# Antibody Fv variants against UPF0434 protein bsr0601

The target was UPF0434 protein bsr0601: MNAPTERPETSVDPKLLEILVCPLTKGPLEFDSAKQELISRSAKLAYPIRDGIPIMLPEEARKID

The starting Fv, with each chain numbered sequentially: VH: QVQLVQSGAEVKKPGASVKVSCKASGYTFTDDFLNWMRQAPGQGLEWMGWIDPDDGWKKYADKFQGRVTFTLDTSISTAYMELSRLRSDDTAVYYCARDEELKGIPFAYWGQGTLVTVSS VL: DVVMTQSPLSLPVTLGQPASISCRSSQSLNPFGNTGTVHWYLQKPGQSPQLLIYKVSNRASGVPDRFSGSGSGTDFTLKISRVEAEDVGVYYCMQDLGSPFTFGQGTKLEIK

Backbone model:
Amino acid sequence: MNAPTERPETSVDPKLLEILVCPLTKGPLEFDSAKQELISRSAKLAYPIRDGIPIMLPEEARKID
Amino acid sequence: QVQLVQSGAEVKKPGASVKVSCKASGYTFTDDFLNWMRQAPGQGLEWMGWIDPDDGWKKYADKFQGRVTFTLDTSISTAYMELSRLRSDDTAVYYCARDEELKGIPFAYWGQGTLVTVSS
Amino acid sequence: DVVMTQSPLSLPVTLGQPASISCRSSQSLNPFGNTGTVHWYLQKPGQSPQLLIYKVSNRASGVPDRFSGSGSGTDFTLKISRVEAEDVGVYYCMQDLGSPFTFGQGTKLEIK
């Protein structure tokens, strides 16, 4: 068998290139660098970024009203 | 077809206010965010903020905070941008633009622009 | 604020020749594995800006396939494979990763 583990890695699954979207609405996110949050305008939620890592859990998000 | 029609040109003195309208047609007014931009003569584009026509949620660029107000009249599918305490460097063409939010497309459709001239 | 720097600022091109416009951001526009936070607009003489390319590489409706976009991180490019007379105007890149949304300075494309 020729290097079979490297064959799957030469063709990146397009879904691995999918980005952070709102997990509830699939809408785009706006980065707020001052508050370290990712804003979902469509869900009215601000997802926290902790130590550079987005926490994309609605229960952890700040509600915007 | 989507259309954004803005109010006509304005000439103002320093210290005055201006209110530019943006009337939308060809889509459901409350479906997508509206943005306001301006362009000083011979210069580039500057984002001023956005408004959600669904409930009036808005964000202003910090540069304009305290001087700009976005409002809506949903009964006539119209958005307004008011800029107060005008200075000569507020002379610009002001644009409204509609997003296609769920496609991730900012400023997908633009109004024709409104020239505001501020001079003594 | 994210600064978007375009190069060149003036781009004279012979009809039928290719053109390339560079846009560089002051910080990565993909910091979280996100894509598609760069968009391109054309402002033809005397007109409002119009969308050309969204999410780095997607052509807007009605935009000819001679226009293409590419890039990631801090480096983004708009290419025109064969310039036509109707392509004259000022090209702007714009980022919407976060507020304030910011434009490049513009690249004025002219036929020489």

All structures and binding effects described here came from computational prediction, not laboratory measurement.

## Round 1: light Gly33 to Tyr and Thr35 to Tyr

Both original CDR-L1 residues grazed target Leu17 and Ile19, and light Gly33 also brushed target Glu18. With the two tyrosines, predicted affinity fell. The variant could not be placed reliably. The rings may have crowded the loop, but neither was tested alone.

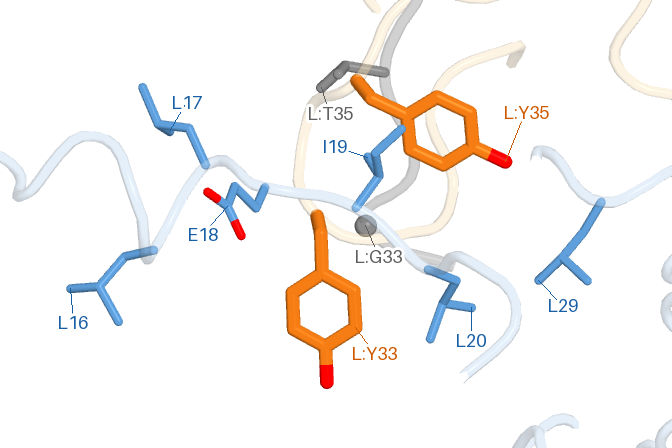
Light Gly33 to Tyr and Thr35 to Tyr on the earlier pose, with old side chains gray, new ones orange and target residues, including Leu17, Glu18 and Ile19, blue. Only one of the repeated predictions is pictured each time, with dashes for its possible hydrogen bonds; a bond that most other predictions lack is treated as absent in the text.

## Round 2: light Gly98 to Ile

Light Gly98, in CDR-L3, made slight contact with target Glu30 and Phe31. The predicted consequence of isoleucine was preserved binding. Its pose was too uncertain to assign contacts, and the substitution was not kept.

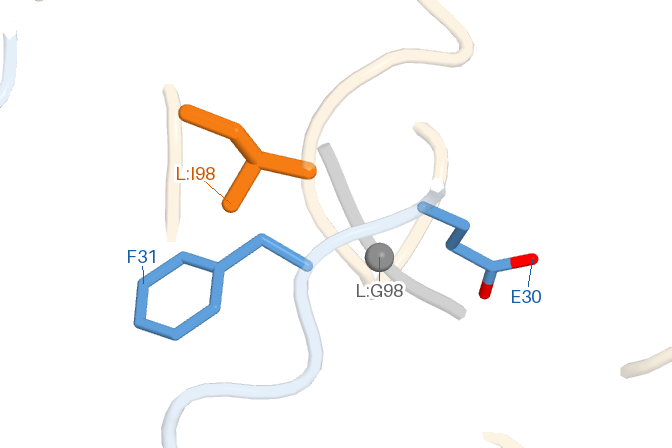
Light Gly98 to Ile beside target Glu30 and Phe31.

## Round 3: heavy Leu102 to Glu and light Ser99 to His

Heavy Leu102, in CDR-H3, skimmed target Thr25, while light Ser99, in CDR-L3, hydrogen-bonded to target Glu30. The double mutant was expected to bind about as well as the running best.

In a shifted pose, the glutamate found no stable partner. The histidine kept the hydrogen bond, rested against target Glu30 and added a backbone hydrogen bond to target Phe31. However, light Phe32 lost target Leu20 and Phe31, and heavy Lys59 traded its salt bridge to target Glu30 for proximity to the like-charged target Lys35. Gains and losses may have cancelled, and neither substitution was kept.

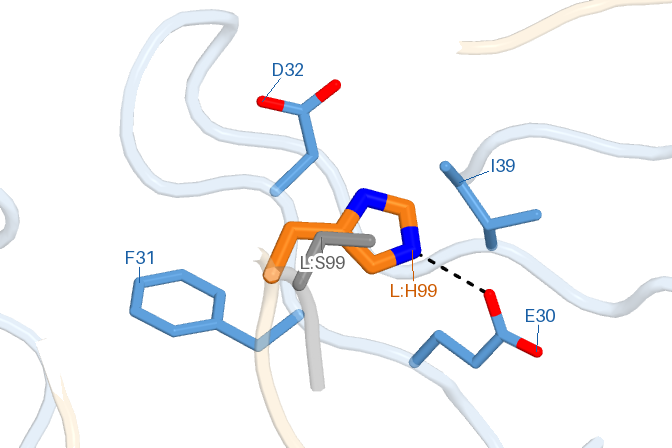
Light Ser99 to His near target Glu30 and Phe31, with the old binder laid onto the new pose.

## Round 4: light Gly98 to Asn

Asparagine replaced the glycine bordering target Glu30 and Phe31. This binder was predicted to hold the target less well than the running best, and its pose was unresolved. Since isoleucine had been tolerated, size alone seemed an unlikely cause.

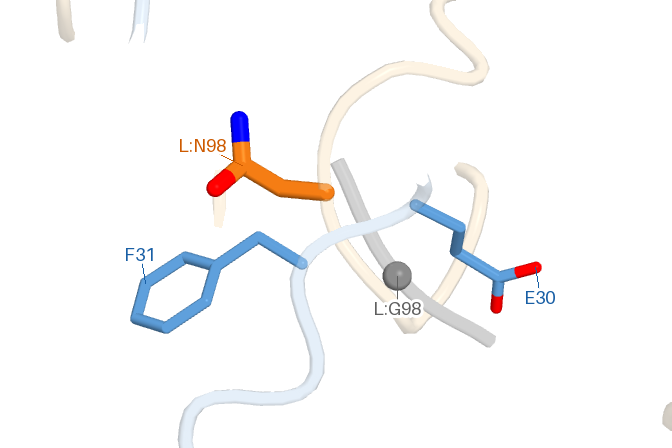
Light Gly98 to Asn beside target Glu30 and Phe31.

## Round 5: heavy Phe33 to Glu

Heavy Phe33, in CDR-H1, lay against target Arg41. With glutamate there, computed affinity dropped, and no dependable pose emerged. Heavy Asp99 and Glu101 already paired with that arginine, so an aromatic face probably served it better than another carboxylate.

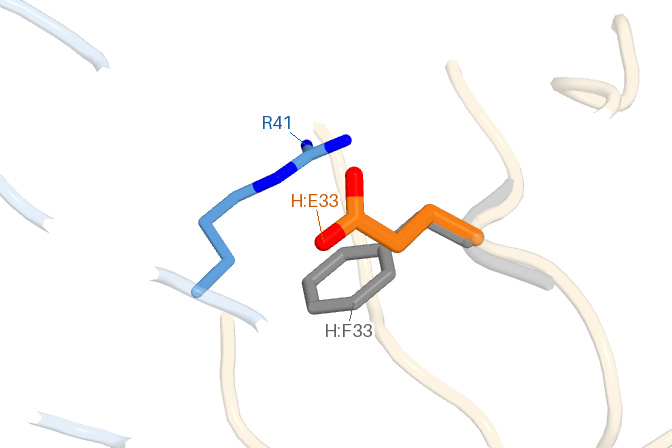
Heavy Phe33 to Glu by target Arg41, on the earlier pose.

## Round 6: heavy Asp55 to Asn and Gly104 to His

Heavy Asp55, in CDR-H2, formed a salt bridge with target Lys44, and heavy Gly104, in CDR-H3, just reached target Pro28. The modelled consequence of the pair was essentially unchanged binding.

The pose moved, setting the asparagine against target Asp65 and the histidine against target Pro28. Light Ser99 gained a backbone hydrogen bond to target Phe31. Meanwhile heavy Trp50, heavy Lys59 and light Phe32 lost their respective contacts with target Arg41, Glu30 and Leu20. The new contacts plausibly offset the lost ones, and the pair was not retained.

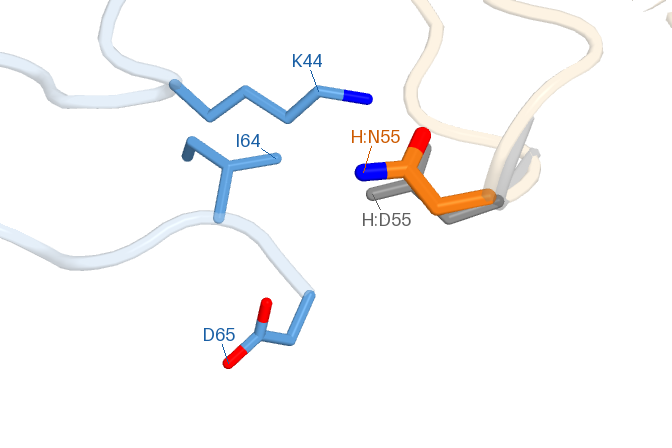
Heavy Asp55 to Asn near target Lys44, Ile64 and Asp65, with the old binder laid onto the new pose.

## Round 7: light Leu97 to Gly

Light Leu97, in CDR-L3, leaned on target Phe31, and their backbones shared a hydrogen bond. The glycine mutant was expected to bind less avidly than the running best. Its placement was uncertain. Removing the side chain probably cost hydrophobic contact and loosened the paired backbone.

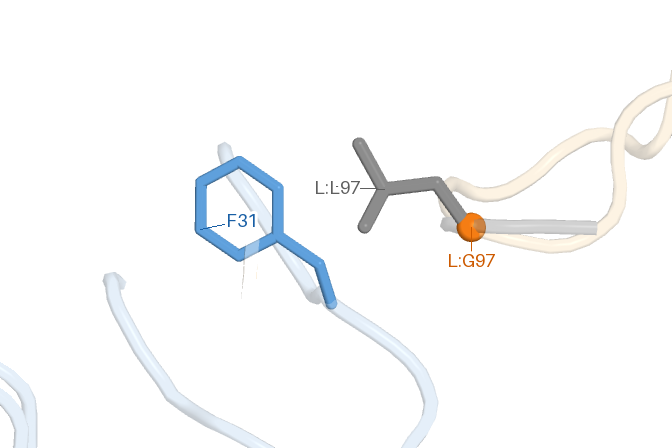
Light Leu97 to Gly by target Phe31, on the earlier pose.

## Round 8: light Asp96 to Asn

Light Asp96, in CDR-L3, had no consistent contact with the target. The binder bearing asparagine was predicted to stick better than the running best, until then the starting design, and replaced it.

The asparagine made no lasting target contact either, although heavy Glu101 now nestled against its salt-bridge partner, target Arg41. Removing a charge may have settled the neighbouring loops, but the contacts did not establish a cause.

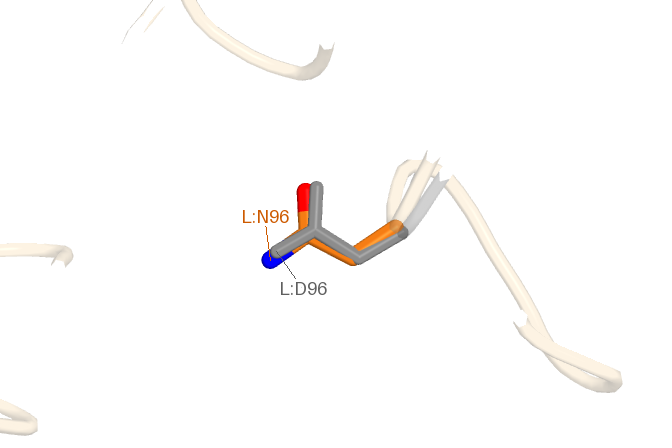
Light Asp96 to Asn, with no target residue close enough to draw.

## Round 9: heavy Asp55 to Leu

Leucine replaced the aspartate paired with target Lys44. Predicted affinity fell sharply, and the complex had no reliable pose. Asparagine had also given up this salt bridge in round 6 without a net penalty, so the position may need polarity more than charge. The accompanying histidine could, however, have masked a loss there.

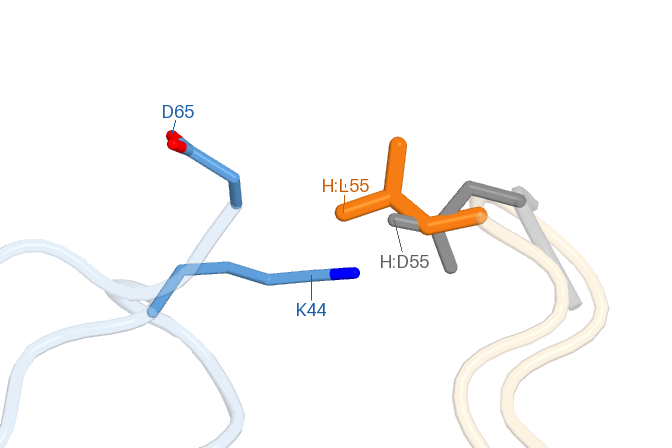
Heavy Asp55 to Leu near target Lys44 and Asp65, on the earlier pose.

## Round 10: heavy Glu101 to Trp

Heavy Glu101, in CDR-H3, touched target Pro28 and Arg41 and formed a salt bridge with the latter. The computed consequence of tryptophan was weakened binding. No trustworthy pose resulted, but a bulky neutral ring presumably could not replace the charge pair.

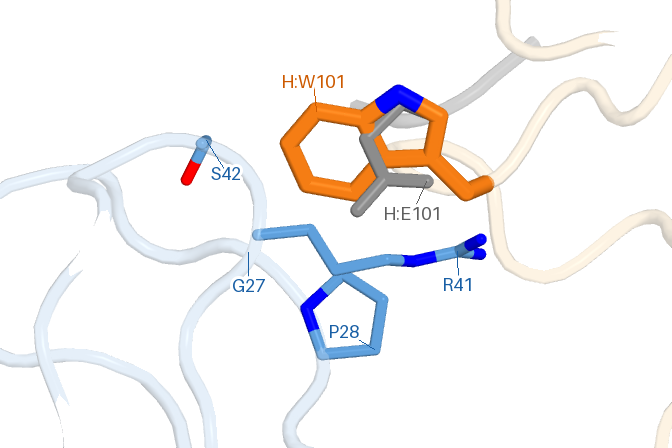
Heavy Glu101 to Trp near target Pro28 and Arg41.

## Round 11: light Asn30 to Asp and Phe101 to Tyr

Light Asn30, in CDR-L1, had no regular target partner, while light Phe101, in CDR-L3, sat against target Glu30. The double mutant was expected to bind far more avidly than the running best, and both substitutions were carried forward.

The tyrosine preserved the ring contact and added a hydrogen bond to target Glu30, while the aspartate remained unengaged. Offering a hydroxyl to a carboxylate was the likelier explanation, though no variant separated the two changes.

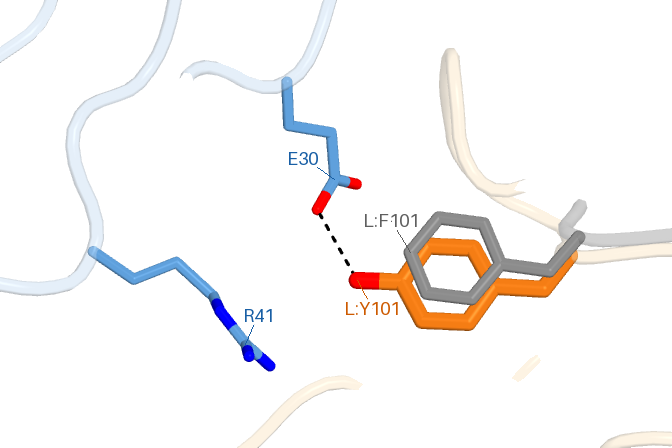
Light Phe101 to Tyr near target Glu30 and Arg41.

## Round 12: heavy Phe33 to Asp and light Ser99 to Met

Heavy Phe33 flanked target Arg41, and light Ser99 now made a backbone hydrogen bond to target Glu30. The binder bearing aspartate and methionine was predicted to stick far worse than the running best, and could not be positioned with confidence. Losing the ring may have hurt, as in round 5, but the methionine's share was unknown.

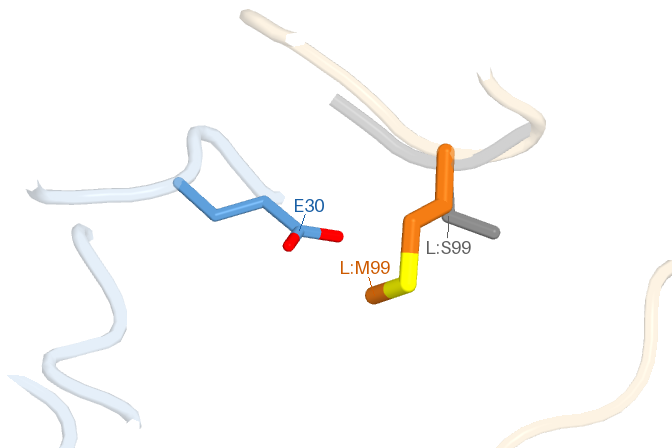
Light Ser99 to Met by target Glu30, on the earlier pose.

## Round 13: light Phe32 to Leu

Light Phe32, in CDR-L1, covered target Phe31, Leu38, Ile49 and Pro54. With leucine in its place, modelled affinity declined. Leucine reached only target Leu38, although light Pro31 picked up target Phe31. This hydrophobic patch seemed too broad for the smaller side chain.

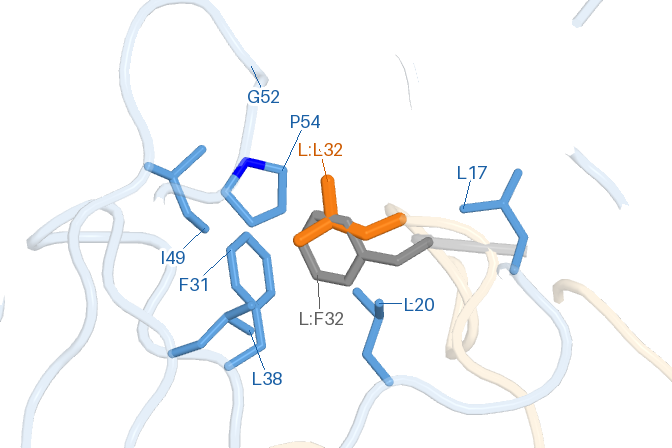
Light Phe32 to Leu among target Phe31, Leu38, Ile49 and Pro54.

## Round 14: heavy Trp57 to Asp and light Phe32 to Gly

Heavy Trp57, in CDR-H2, spanned target Arg41, Lys44 and Ile64, while light Phe32 occupied the hydrophobic patch. The predicted consequence of replacing both was greatly weakened binding, with no credible pose. Stripping two large rings probably removed too much contact surface, though their separate costs were unresolved.

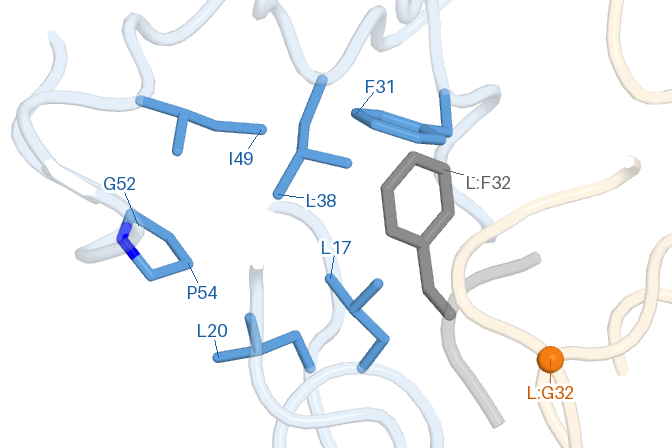
Light Phe32 to Gly among target Phe31, Leu38, Ile49 and Pro54.

## Round 15: heavy Asp99 to Ser and Leu102 to Tyr

In CDR-H3, heavy Asp99 formed a salt bridge with target Arg41, and heavy Leu102 lightly met target Thr25, Lys26, Gly27 and Ser42. The double mutant was expected to bind much less avidly than the running best. Its geometry was uncertain. The missing charge was a plausible cause, but the tyrosine could also have contributed.

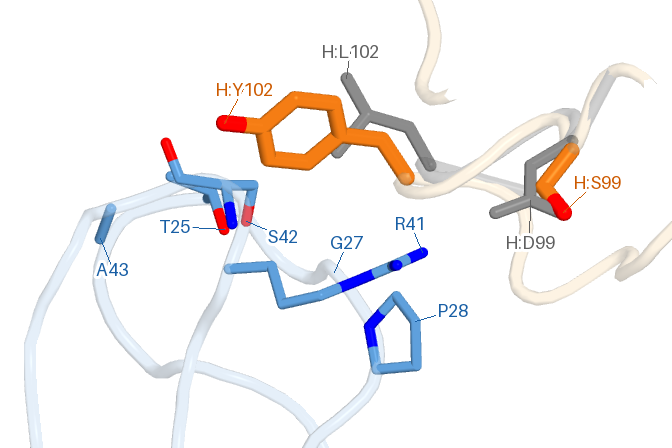
Heavy Asp99 to Ser and Leu102 to Tyr near target Thr25, Arg41 and Ser42, on the earlier pose.

## Round 16: light Asn34 to Leu

Light Asn34, in CDR-L1, made glancing contact with target Leu17, Glu18 and Leu20. The binder bearing leucine was predicted to stick better than the running best and took its place.

The leucine settled against target Leu20 and Leu29, while light Phe32 gained target Gly52 and lost target Leu38. A nonpolar side chain probably suited this leucine-rich surface better than an amide.

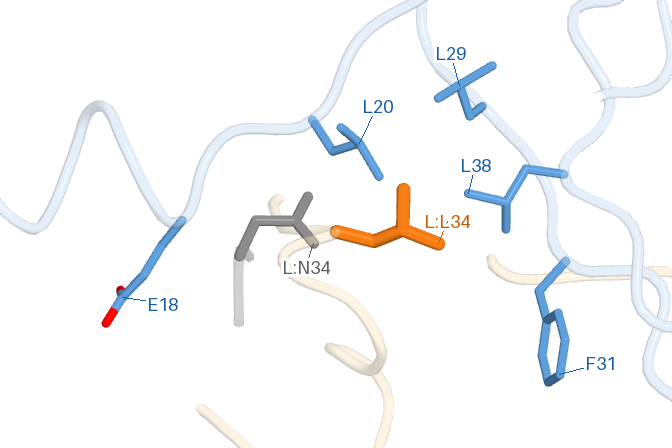
Light Asn34 to Leu near target Leu20 and Leu29, with the old binder laid onto the new pose.

## Round 17: heavy Leu102 to Tyr

Heavy Leu102 brushed target Thr25, Gly27 and Ser42. With tyrosine as the only substitution, predicted affinity fell. The ring found no stable target contact, and heavy Glu101 lost its close fit against target Pro28 and Arg41, suggesting that the added bulk disturbed CDR-H3.

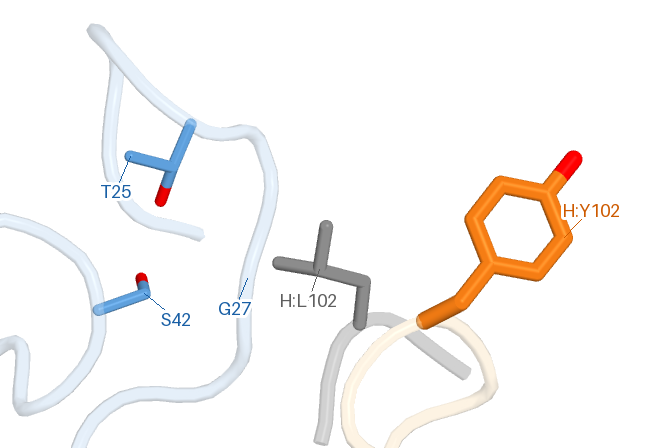
Heavy Leu102 to Tyr near target Thr25, Gly27 and Ser42.

## The resulting design

The best design in the series came from round 16 and carried light Asn30 to Asp, Asn34 to Leu, Asp96 to Asn and Phe101 to Tyr. It was predicted to bind far better than the start, and its interface was modelled with confidence.

Its sequence was: VH: QVQLVQSGAEVKKPGASVKVSCKASGYTFTDDFLNWMRQAPGQGLEWMGWIDPDDGWKKYADKFQGRVTFTLDTSISTAYMELSRLRSDDTAVYYCARDEELKGIPFAYWGQGTLVTVSS VL: DVVMTQSPLSLPVTLGQPASISCRSSQSLDPFGLTGTVHWYLQKPGQSPQLLIYKVSNRASGVPDRFSGSGSGTDFTLKISRVEAEDVGVYYCMQNLGSPYTFGQGTKLEIK

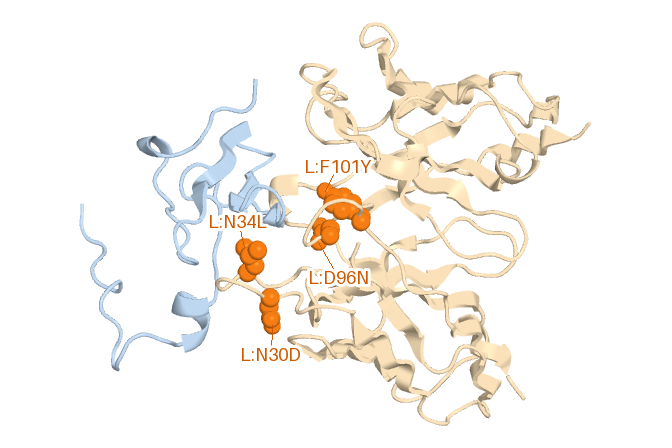
The whole final complex, with the target pale blue, the binder pale orange and side chains that differ from the start as orange spheres.

## What this target wants from a binder

On the heavy chain, the predictions favored acids and aromatic rings around the target's basic residues. Heavy Asp99 and Glu101 paired with target Arg41, which heavy Phe33, Trp50 and Trp57 flanked. Heavy Asp52 and Asp55 paired with target Lys44.

On the light chain, they favored broad hydrophobic cover: light Phe32 over target Phe31, Ile49 and Pro54, light Leu34 against target Leu20 and Leu29, and light Leu97 holding target Phe31 through both packing and a backbone hydrogen bond. They also favored a neutral amide at light position 96 and a hydrogen-bonding ring, light Tyr101, beside target Glu30, although that tyrosine was only assessed together with light Asp30.

The predictions argued against shrinking the hydrophobic anchors, exchanging interface rings for acids, or making salt-bridging acids hydrophobic. Loose contact did not guarantee room for a ring, since tyrosine was disfavored at heavy position 102 and as a pair at light positions 33 and 35.